A phenylalanine one residue from the C-terminus was the landmark of this helical site on a Eubacteriaceae chorismate mutase, and the binder was an antibody Fv. All structures and outcomes here were predicted in silico, not measured.

Target: MSELDLSEIREEIDRIDRQMIALFQKRLDCVCDVARYKHANGLPIFDETREKAVIAKRQAQVEPEIKAAVGQFMQAVMDTCKLVEADVIDQLEKFH

Starting Fv, numbered sequentially along each chain: VH: EVQLVESGGGLVKPGGSLKLSCAASGFDFGDDSMSWVRQTPEKRLEWVAMIHRFNGETYYPDSVKGRFTISRDNAKNTLYLQMSSLRSEDTAMYYCARVFLFYGFDYWGQGTLVTVSS VL: DIQMTQSPASQSASLGESVTITCLASQTIYFMLAWYQQKPGKSPQLLIYAFSSLMDGVPSRFSGSGSGTKFSFKISSLQAEDFVSYYCQQGLVPPITFGGGTKLEIK

Computed backbone of the complex, before any changes:
Amino acid sequence: MSELDLSEIREEIDRIDRQMIALFQKRLDCVCDVARYKHANGLPIFDETREKAVIAKRQAQVEPEIKAAVGQFMQAVMDTCKLVEADVIDQLEKFH
Amino acid sequence: EVQLVESGGGLVKPGGSLKLSCAASGFDFGDDSMSWVRQTPEKRLEWVAMIHRFNGETYYPDSVKGRFTISRDNAKNTLYLQMSSLRSEDTAMYYCARVFLFYGFDYWGQGTLVTVSS
Amino acid sequence: DIQMTQSPASQSASLGESVTITCLASQTIYFMLAWYQQKPGKSPQLLIYAFSSLMDGVPSRFSGSGSGTKFSFKISSLQAEDFVSYYCQQGLVPPITFGGGTKLEIK
Repeated sequence: MSELDLSEIREEIDRIDRQMIALFQKRLDCVCDVARYKHANGLPIFDETREKAVIAKRQAQVEPEIKAAVGQFMQAVMDTCKLVEADVIDQLEKFH
Repeated sequence: EVQLVESGGGLVKPGGSLKLSCAASGFDFGDDSMSWVRQTPEKRLEWVAMIHRFNGETYYPDSVKGRFTISRDNAKNTLYLQMSSLRSEDTAMYYCARVFLFYGFDYWGQGTLVTVSS
Repeated sequence: DIQMTQSPASQSASLGESVTITCLASQTIYFMLAWYQQKPGKSPQLLIYAFSSLMDGVPSRFSGSGSGTKFSFKISSLQAEDFVSYYCQQGLVPPITFGGGTKLEIK
């Protein structure tokens, strides 16, 4: 039986993390567009119904034993993106 | 390999019209917002139009609003800029550009020259 | 509209030196600043997005810093190919606007 190599495992995690960060930046770019839209239309940042729907949709894509982890992951991603969304709206309001 | 190739530039008299084309290849054209950016003879860069990937919504600065129209044909992988009521200050090299993260422009064509002169 | 004031308009320097180019926005643009290089006869090339993130393949001697309204672009250890023009650009909100450019010349 081959021994696990922690260095090789960490290299694989690094590759995965680079892909996750690239995708997160794309998500964040979309969130900036949402911020521009909400500012132009006077809409609130938080939409509890929409957030719950997003989490449920992502949990439906995975096996039962990892649904809780996916829920926590998606909640953290959305919470971080809402901070950026709020900051963008604040910057746009200073435009006047 | 991402490529953007502009065409349709030329000499036109003030008040005239011209339609620019941009042939795109090497990426899924329909997934990205696209823009036209021009460079004046004084080397100033000026954004002139954007078409958004999600809803096809278009944006223009006041200097060209009502005179220029950006459009796209995703089946032909082609971006267009219809220009009308052209003025001498519209003289520039016109670049087709792909919109990147945070409204940056990561790929530009080589440009097509538009000269507006009597 | 957000005005981007880029300085200096031109700069002379020697090989191996470092230079800093500054871009000042008329109001906050958050982190949404890009830097472009333009070689003579060529279209602009994106070097830096989100004020400090390098595009793939851009040498590490290029860097960006700043926040809000004031941003800096630095080239360390100048190479012969670096003596070209540079532009900043804000991406917060249309109309998208560019700085006036900086032409970097070899002494």

Initially, VH CDR-H2 and CDR-H3 covered the target from Gln25 to Arg36, including the acidic Asp29 and Asp33. VL lay mainly against target Asp87, Val88, Gln91, Leu92 and that landmark, Phe95.

The VH F102I/VL L92T candidate was predicted to be far less able to bind. In CDR-H3, Phe102 had packed against target Leu28, Asp29 and Cys32, while VL Leu92 in CDR-L3 touched target Gln91 and Leu92. The variant could not be placed reliably. Both replacements were smaller and beta-branched, and either might have spoiled the fit.

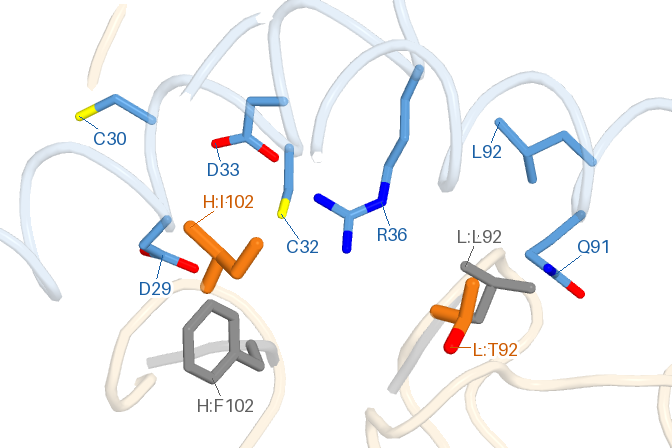
VH F102I/VL L92T overlaid on the parent's pose near target Cys32 and Gln91, with old side chains gray, new ones orange and target residues blue. In every panel, a dashed line is a polar contact in that particular model; only those that persist from model to model count as bonds in the text.

Modeling suggested that VL T28V cost affinity. This CDR-L1 threonine had packed on target Gln91 and hydrogen bonded to it. Valine has a similar shape but no hydroxyl, which may have mattered in this background, though no dependable pose emerged to confirm it.

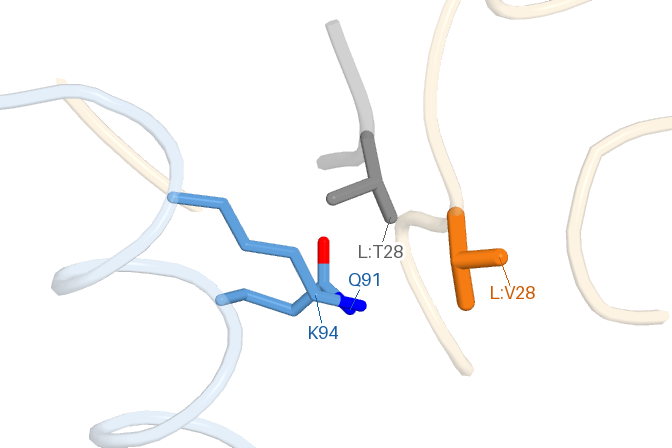
VL T28V beside target Gln91 and Lys94.

Checked in silico, VL Y30L looked like an upgrade. The CDR-L1 leucine kept tyrosine's packing on target Asp87, Val88 and Gln91 but gave up its hydrogen bond to Asp87. VL Thr28 also lost its bond to target Gln91, while VL Leu92 reached target Val88. A compact hydrophobe apparently fitted well enough to outweigh those polar losses, and this became the parent sequence.

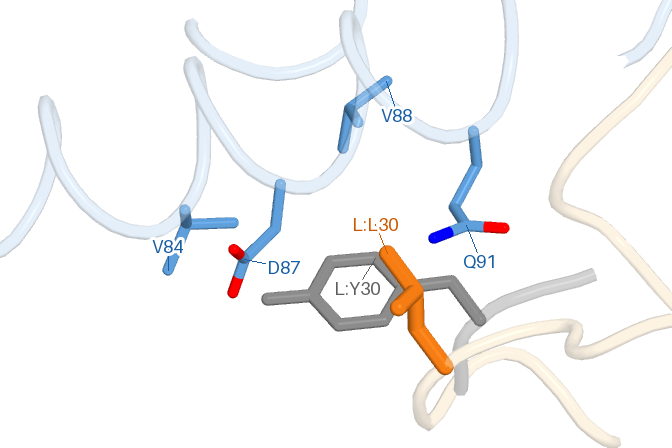
VL Y30L against target Asp87, Val88 and Gln91.

Predicted binding by VH F102Q/VL L92M trailed far behind the parent sequence, with no convincing pose. Glutamine put a polar amide where a ring had met target Leu28 and Cys32, a plausible penalty, but the methionine replacing the leucine against target Val88 and Gln91 could have contributed.

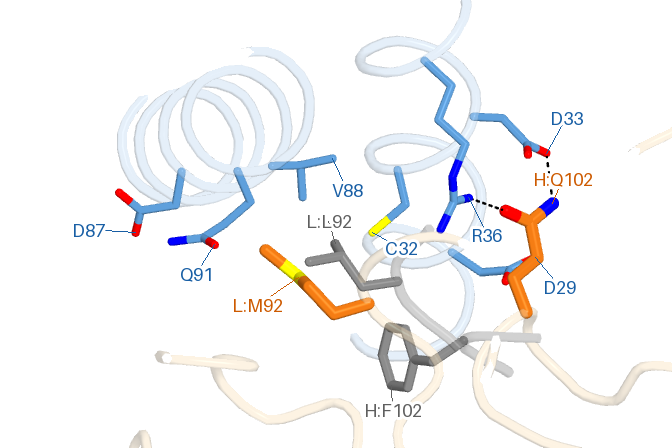
VH F102Q/VL L92M near target Asp29, Cys32, Val88 and Gln91.

VL M32F/V93I made essentially no difference to modeled engagement. In CDR-L1, Met32 had only grazed the target, whereas phenylalanine packed on target Cys32 and Val88. In CDR-L3, Ile93 kept target Phe95 but lost target Leu92. These changes may have canceled, and neither substitution was kept.

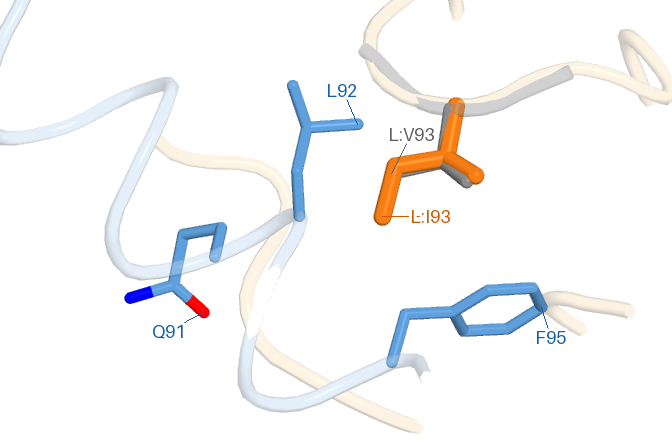
VL V93I near target Gln91, Leu92 and Phe95.

VL L30N/V93L was expected to leave the Fv much less able to bind, and it yielded no trustworthy pose. Asparagine removed the hydrophobic surface facing target Val88, while leucine altered the branching against target Leu92 and Phe95. Their effects could not be separated.

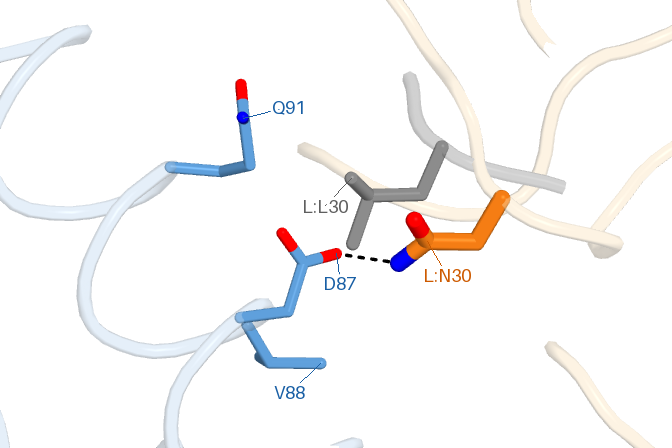
VL L30N near target Asp87, Val88 and Gln91.

With VL L30E/L92M, the Fv lost affinity in the model. Glu30 placed a negative charge beside target Asp87 and lost leucine's packing on Val88 and Gln91. Met92 packed on all three, and new hydrogen bonds reached target Arg36 and Gln91, so charge repulsion and lost packing at VL position 30 seemed the likelier cause.

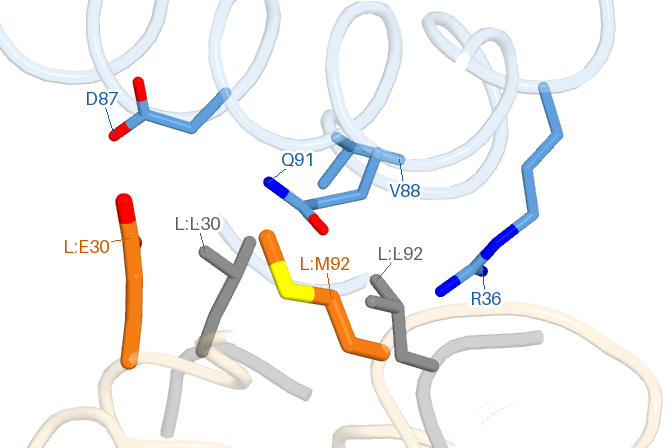
VL L30E/L92M among target Arg36, Asp87, Val88 and Gln91.

VH R53N/VL T28S came out as a computed upgrade and became the parent sequence. In CDR-H2, Arg53 had formed a salt bridge with target Asp33, whereas asparagine made no lasting contact. VL Ser28 still packed on target Gln91, and VL Gln27 gained a hydrogen bond to that residue's backbone, although VL Leu92 left target Val88. The smaller serine may have let CDR-L1 settle, but it was not tested alone.

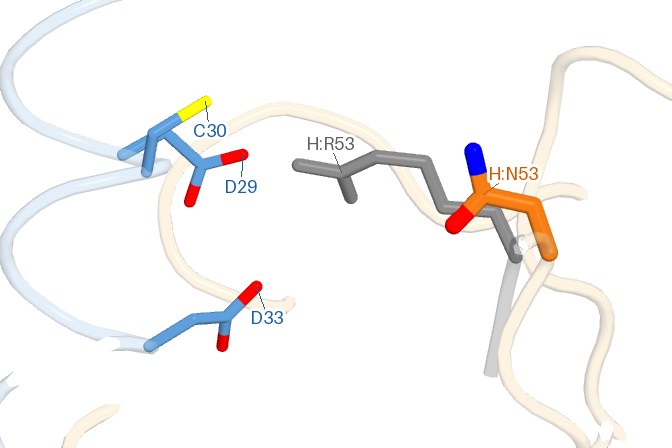
VH R53N near target Asp29, Cys30 and Asp33.

Modeled binding by VL Q27F/L30Q fell far short of the parent sequence. Phe27 packed on target Gln91, Lys94 and Phe95 but could not keep glutamine's bond to the Gln91 backbone. VL Gln30 bonded to the target Asp87 backbone but lost Val88, and VL Ser28 came off target Gln91. The new contacts apparently did not repay these losses.

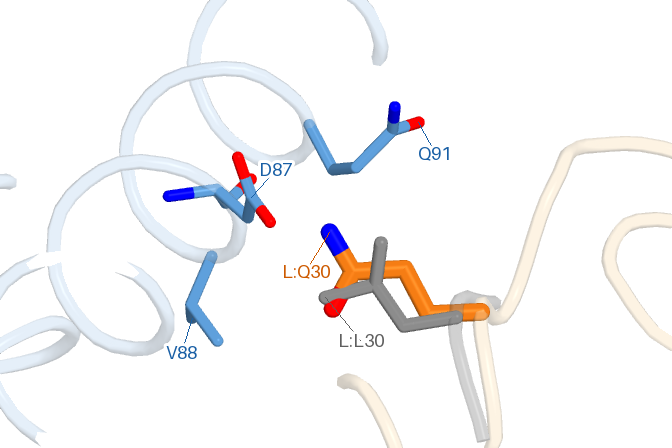
VL L30Q near target Asp87, Val88 and Gln91.

The predicted outcome of VL S28T/V93I was a loss. Thr28 packed on target Gln91 as serine had, Ile93 added contact there, and VL Leu92 regained target Val88. However, the bond from VL Gln27 to the target Gln91 backbone disappeared. Extra bulk may have nudged CDR-L1 out of place.

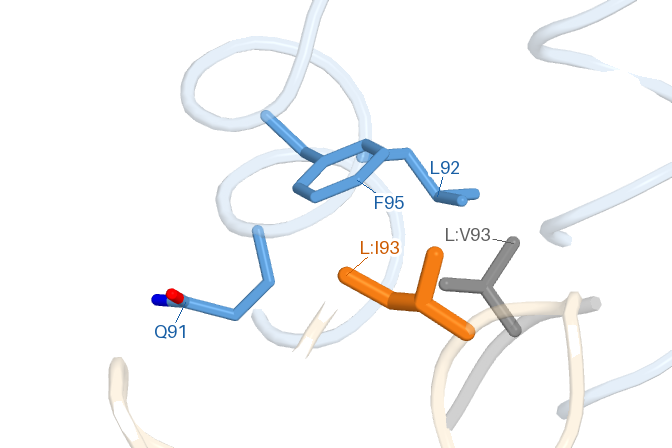
VL V93I against target Gln91, Leu92 and Phe95.

VL L30S/Y49D was thought to weaken binding greatly. Ser30 hydrogen bonded to target Asp87 but supplied none of leucine's packing. Framework Tyr49 had both packed on and bonded to target Gln25, which the short aspartate scarcely reached. VL Ser28 traded packing on target Gln91 for a hydrogen bond. Shrinking both side chains probably left too little contact surface.

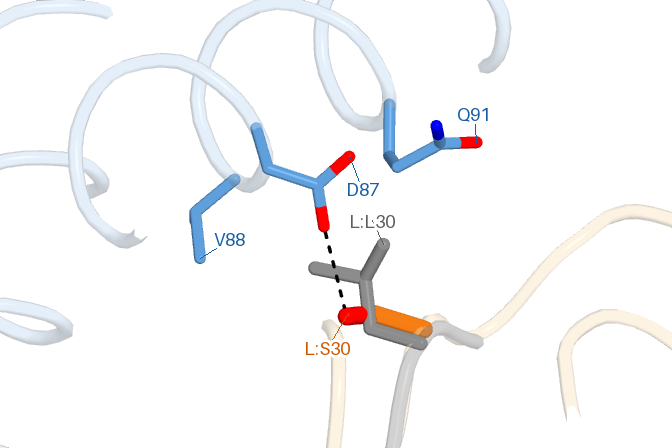
VL L30S near target Asp87, Val88 and Gln91.

Modeling indicated a large affinity loss for VL L92V/V93R, which had no reliable placement. VL Leu92 had bonded to target Arg36 through its backbone, and VL Val93 had rested on target Leu92 and Phe95. A long, charged arginine would suit that hydrophobic patch poorly, though valine at position 92 might also have disturbed the loop.

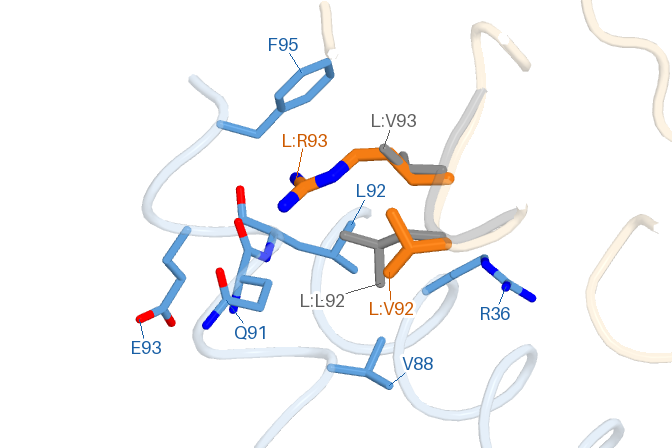
VL L92V/V93R overlaid on the parent's pose near target Arg36, Leu92 and Phe95.

In silico, VL S28T/L30Y looked like a major downgrade. It restored the starting residues facing target Asp87, Val88 and Gln91, yet produced no credible pose. That fitted a preference for serine and leucine here, although contacts could not explain the size of the drop.

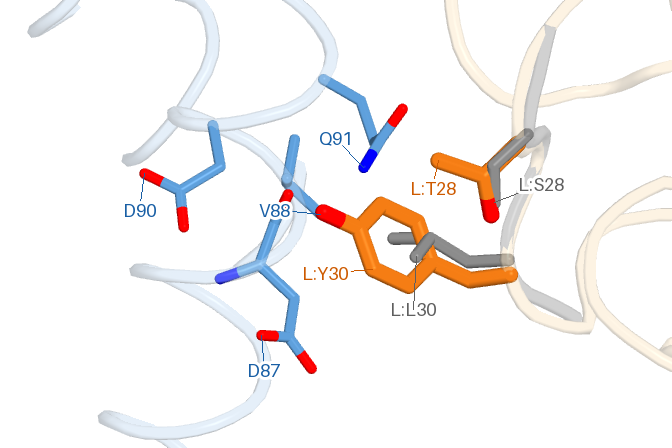
VL S28T/L30Y overlaid on the parent's pose near target Asp87, Val88 and Gln91.

Computed binding by VL Q27M/L92A lagged far behind the parent sequence. Met27 packed on target Lys94 and Phe95 but lost the bond to the Gln91 backbone, and VL Ser28 lost its packing on target Gln91. Ala92 preserved the backbone bond to target Arg36. A looser hold on Gln91, the loss of leucine's bulk, or both could have been responsible.

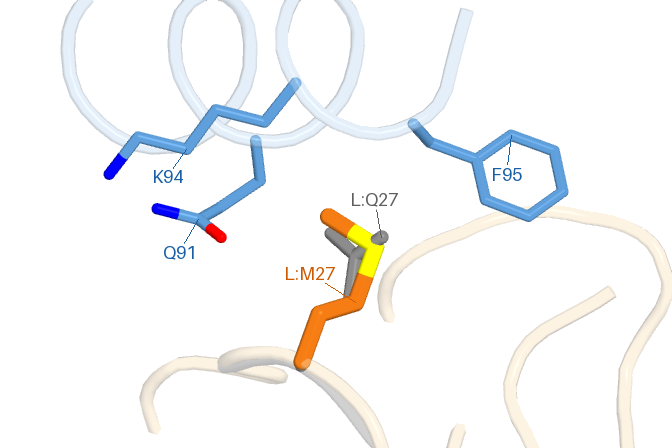
VL Q27M near target Gln91, Lys94 and Phe95.

For VL L92Q, the modeled result was weaker engagement. The backbone bond to target Arg36 survived, but VH Phe102 lost its packing on target Cys32. Leucine had made no steady side-chain contact with the target in this parent, so it may have helped indirectly by supporting the neighboring loops.

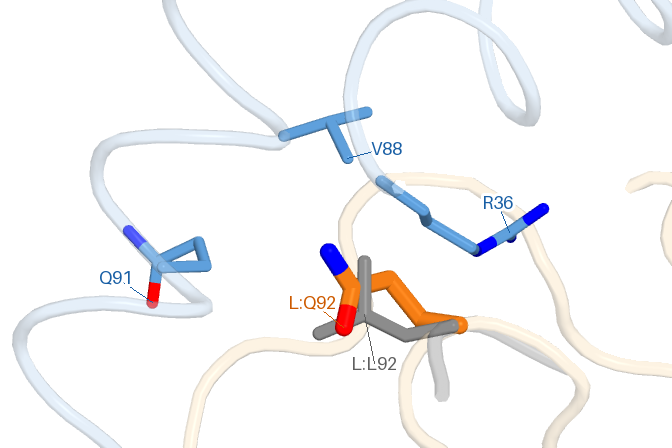
VL L92Q near target Arg36, Val88 and Gln91.

VH N53R/VL I96L was predicted to leave the Fv better able to bind, and became the parent sequence. Where asparagine had no stable contact, the restored arginine formed salt bridges with target Asp29 and Asp33. Neither residue at VL position 96 in CDR-L3 steadily touched the target. Charge pairing was the natural explanation, though an indirect effect of Leu96 remained possible.

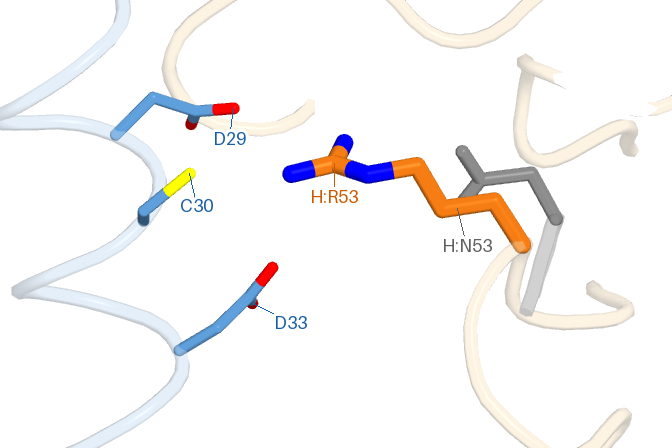
VH N53R near target Asp29, Cys30 and Asp33.

Modeling suggested that VH N55G/VL S28V retained about the same affinity, and it was not adopted. VH position 55 in CDR-H2 made no persistent target contact either way, and VL Val28 packed on target Gln91 as serine had. Given the earlier loss with T28V, valine's effect seemed to depend on the surrounding sequence.

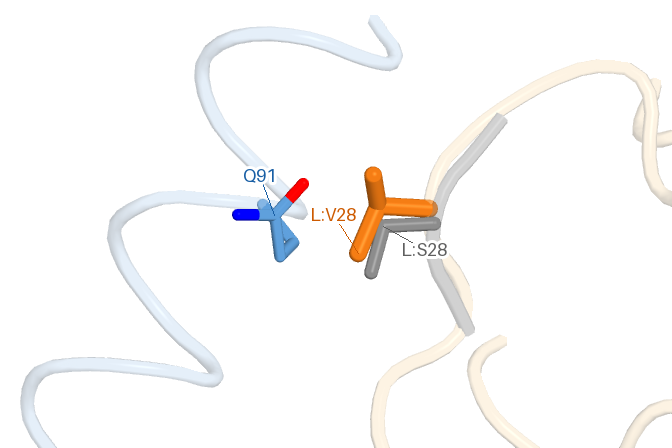
VL S28V beside target Gln91.

The best design was therefore the VH N53R/VL I96L candidate, which differed from the start only by VL T28S/Y30L/I96L. Its predicted binding was far better than the starting Fv's, with moderate confidence in the interface.

Final Fv: VH: EVQLVESGGGLVKPGGSLKLSCAASGFDFGDDSMSWVRQTPEKRLEWVAMIHRFNGETYYPDSVKGRFTISRDNAKNTLYLQMSSLRSEDTAMYYCARVFLFYGFDYWGQGTLVTVSS VL: DIQMTQSPASQSASLGESVTITCLASQSILFMLAWYQQKPGKSPQLLIYAFSSLMDGVPSRFSGSGSGTKFSFKISSLQAEDFVSYYCQQGLVPPLTFGGGTKLEIK

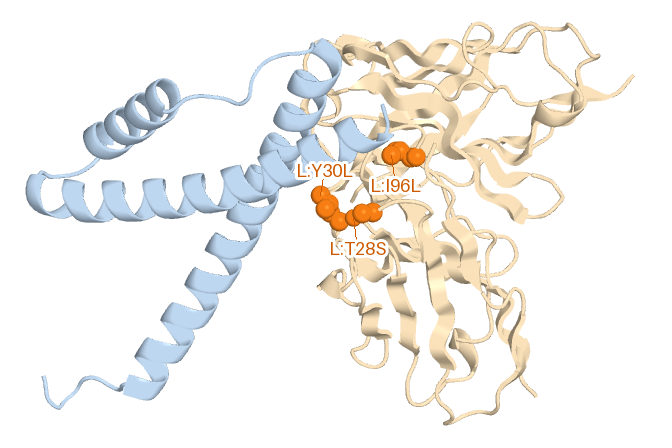
The final complex, with the target pale blue, the Fv pale orange and side chains that differ from the start as orange spheres.

Overall, the predictions favored complementing the target's acidic patch, with VH Arg53 pairing with Asp29 and Asp33, and VH His52 and Tyr103 hydrogen bonding to Asp33. Nearby, they favored keeping aromatic VH Phe102 on target Leu28 and Cys32 and VL Tyr49 on target Gln25, although those positions were only changed alongside others.

Across target Asp87, Val88 and Gln91, the best-supported choice was a medium-sized hydrophobe, VL Leu30. The best design also had a small residue at VL 28, glutamine at VL 27 and valine at VL 93 against target Leu92 and Phe95. VL Leu92 was worth keeping, in a loop whose backbone bonded to target Arg36.

The predictions argued against polar or acidic residues at VL 30, replacing VL Leu92 or Gln27, and putting a charge against target Phe95. Added contacts alone were no guarantee of better predicted binding.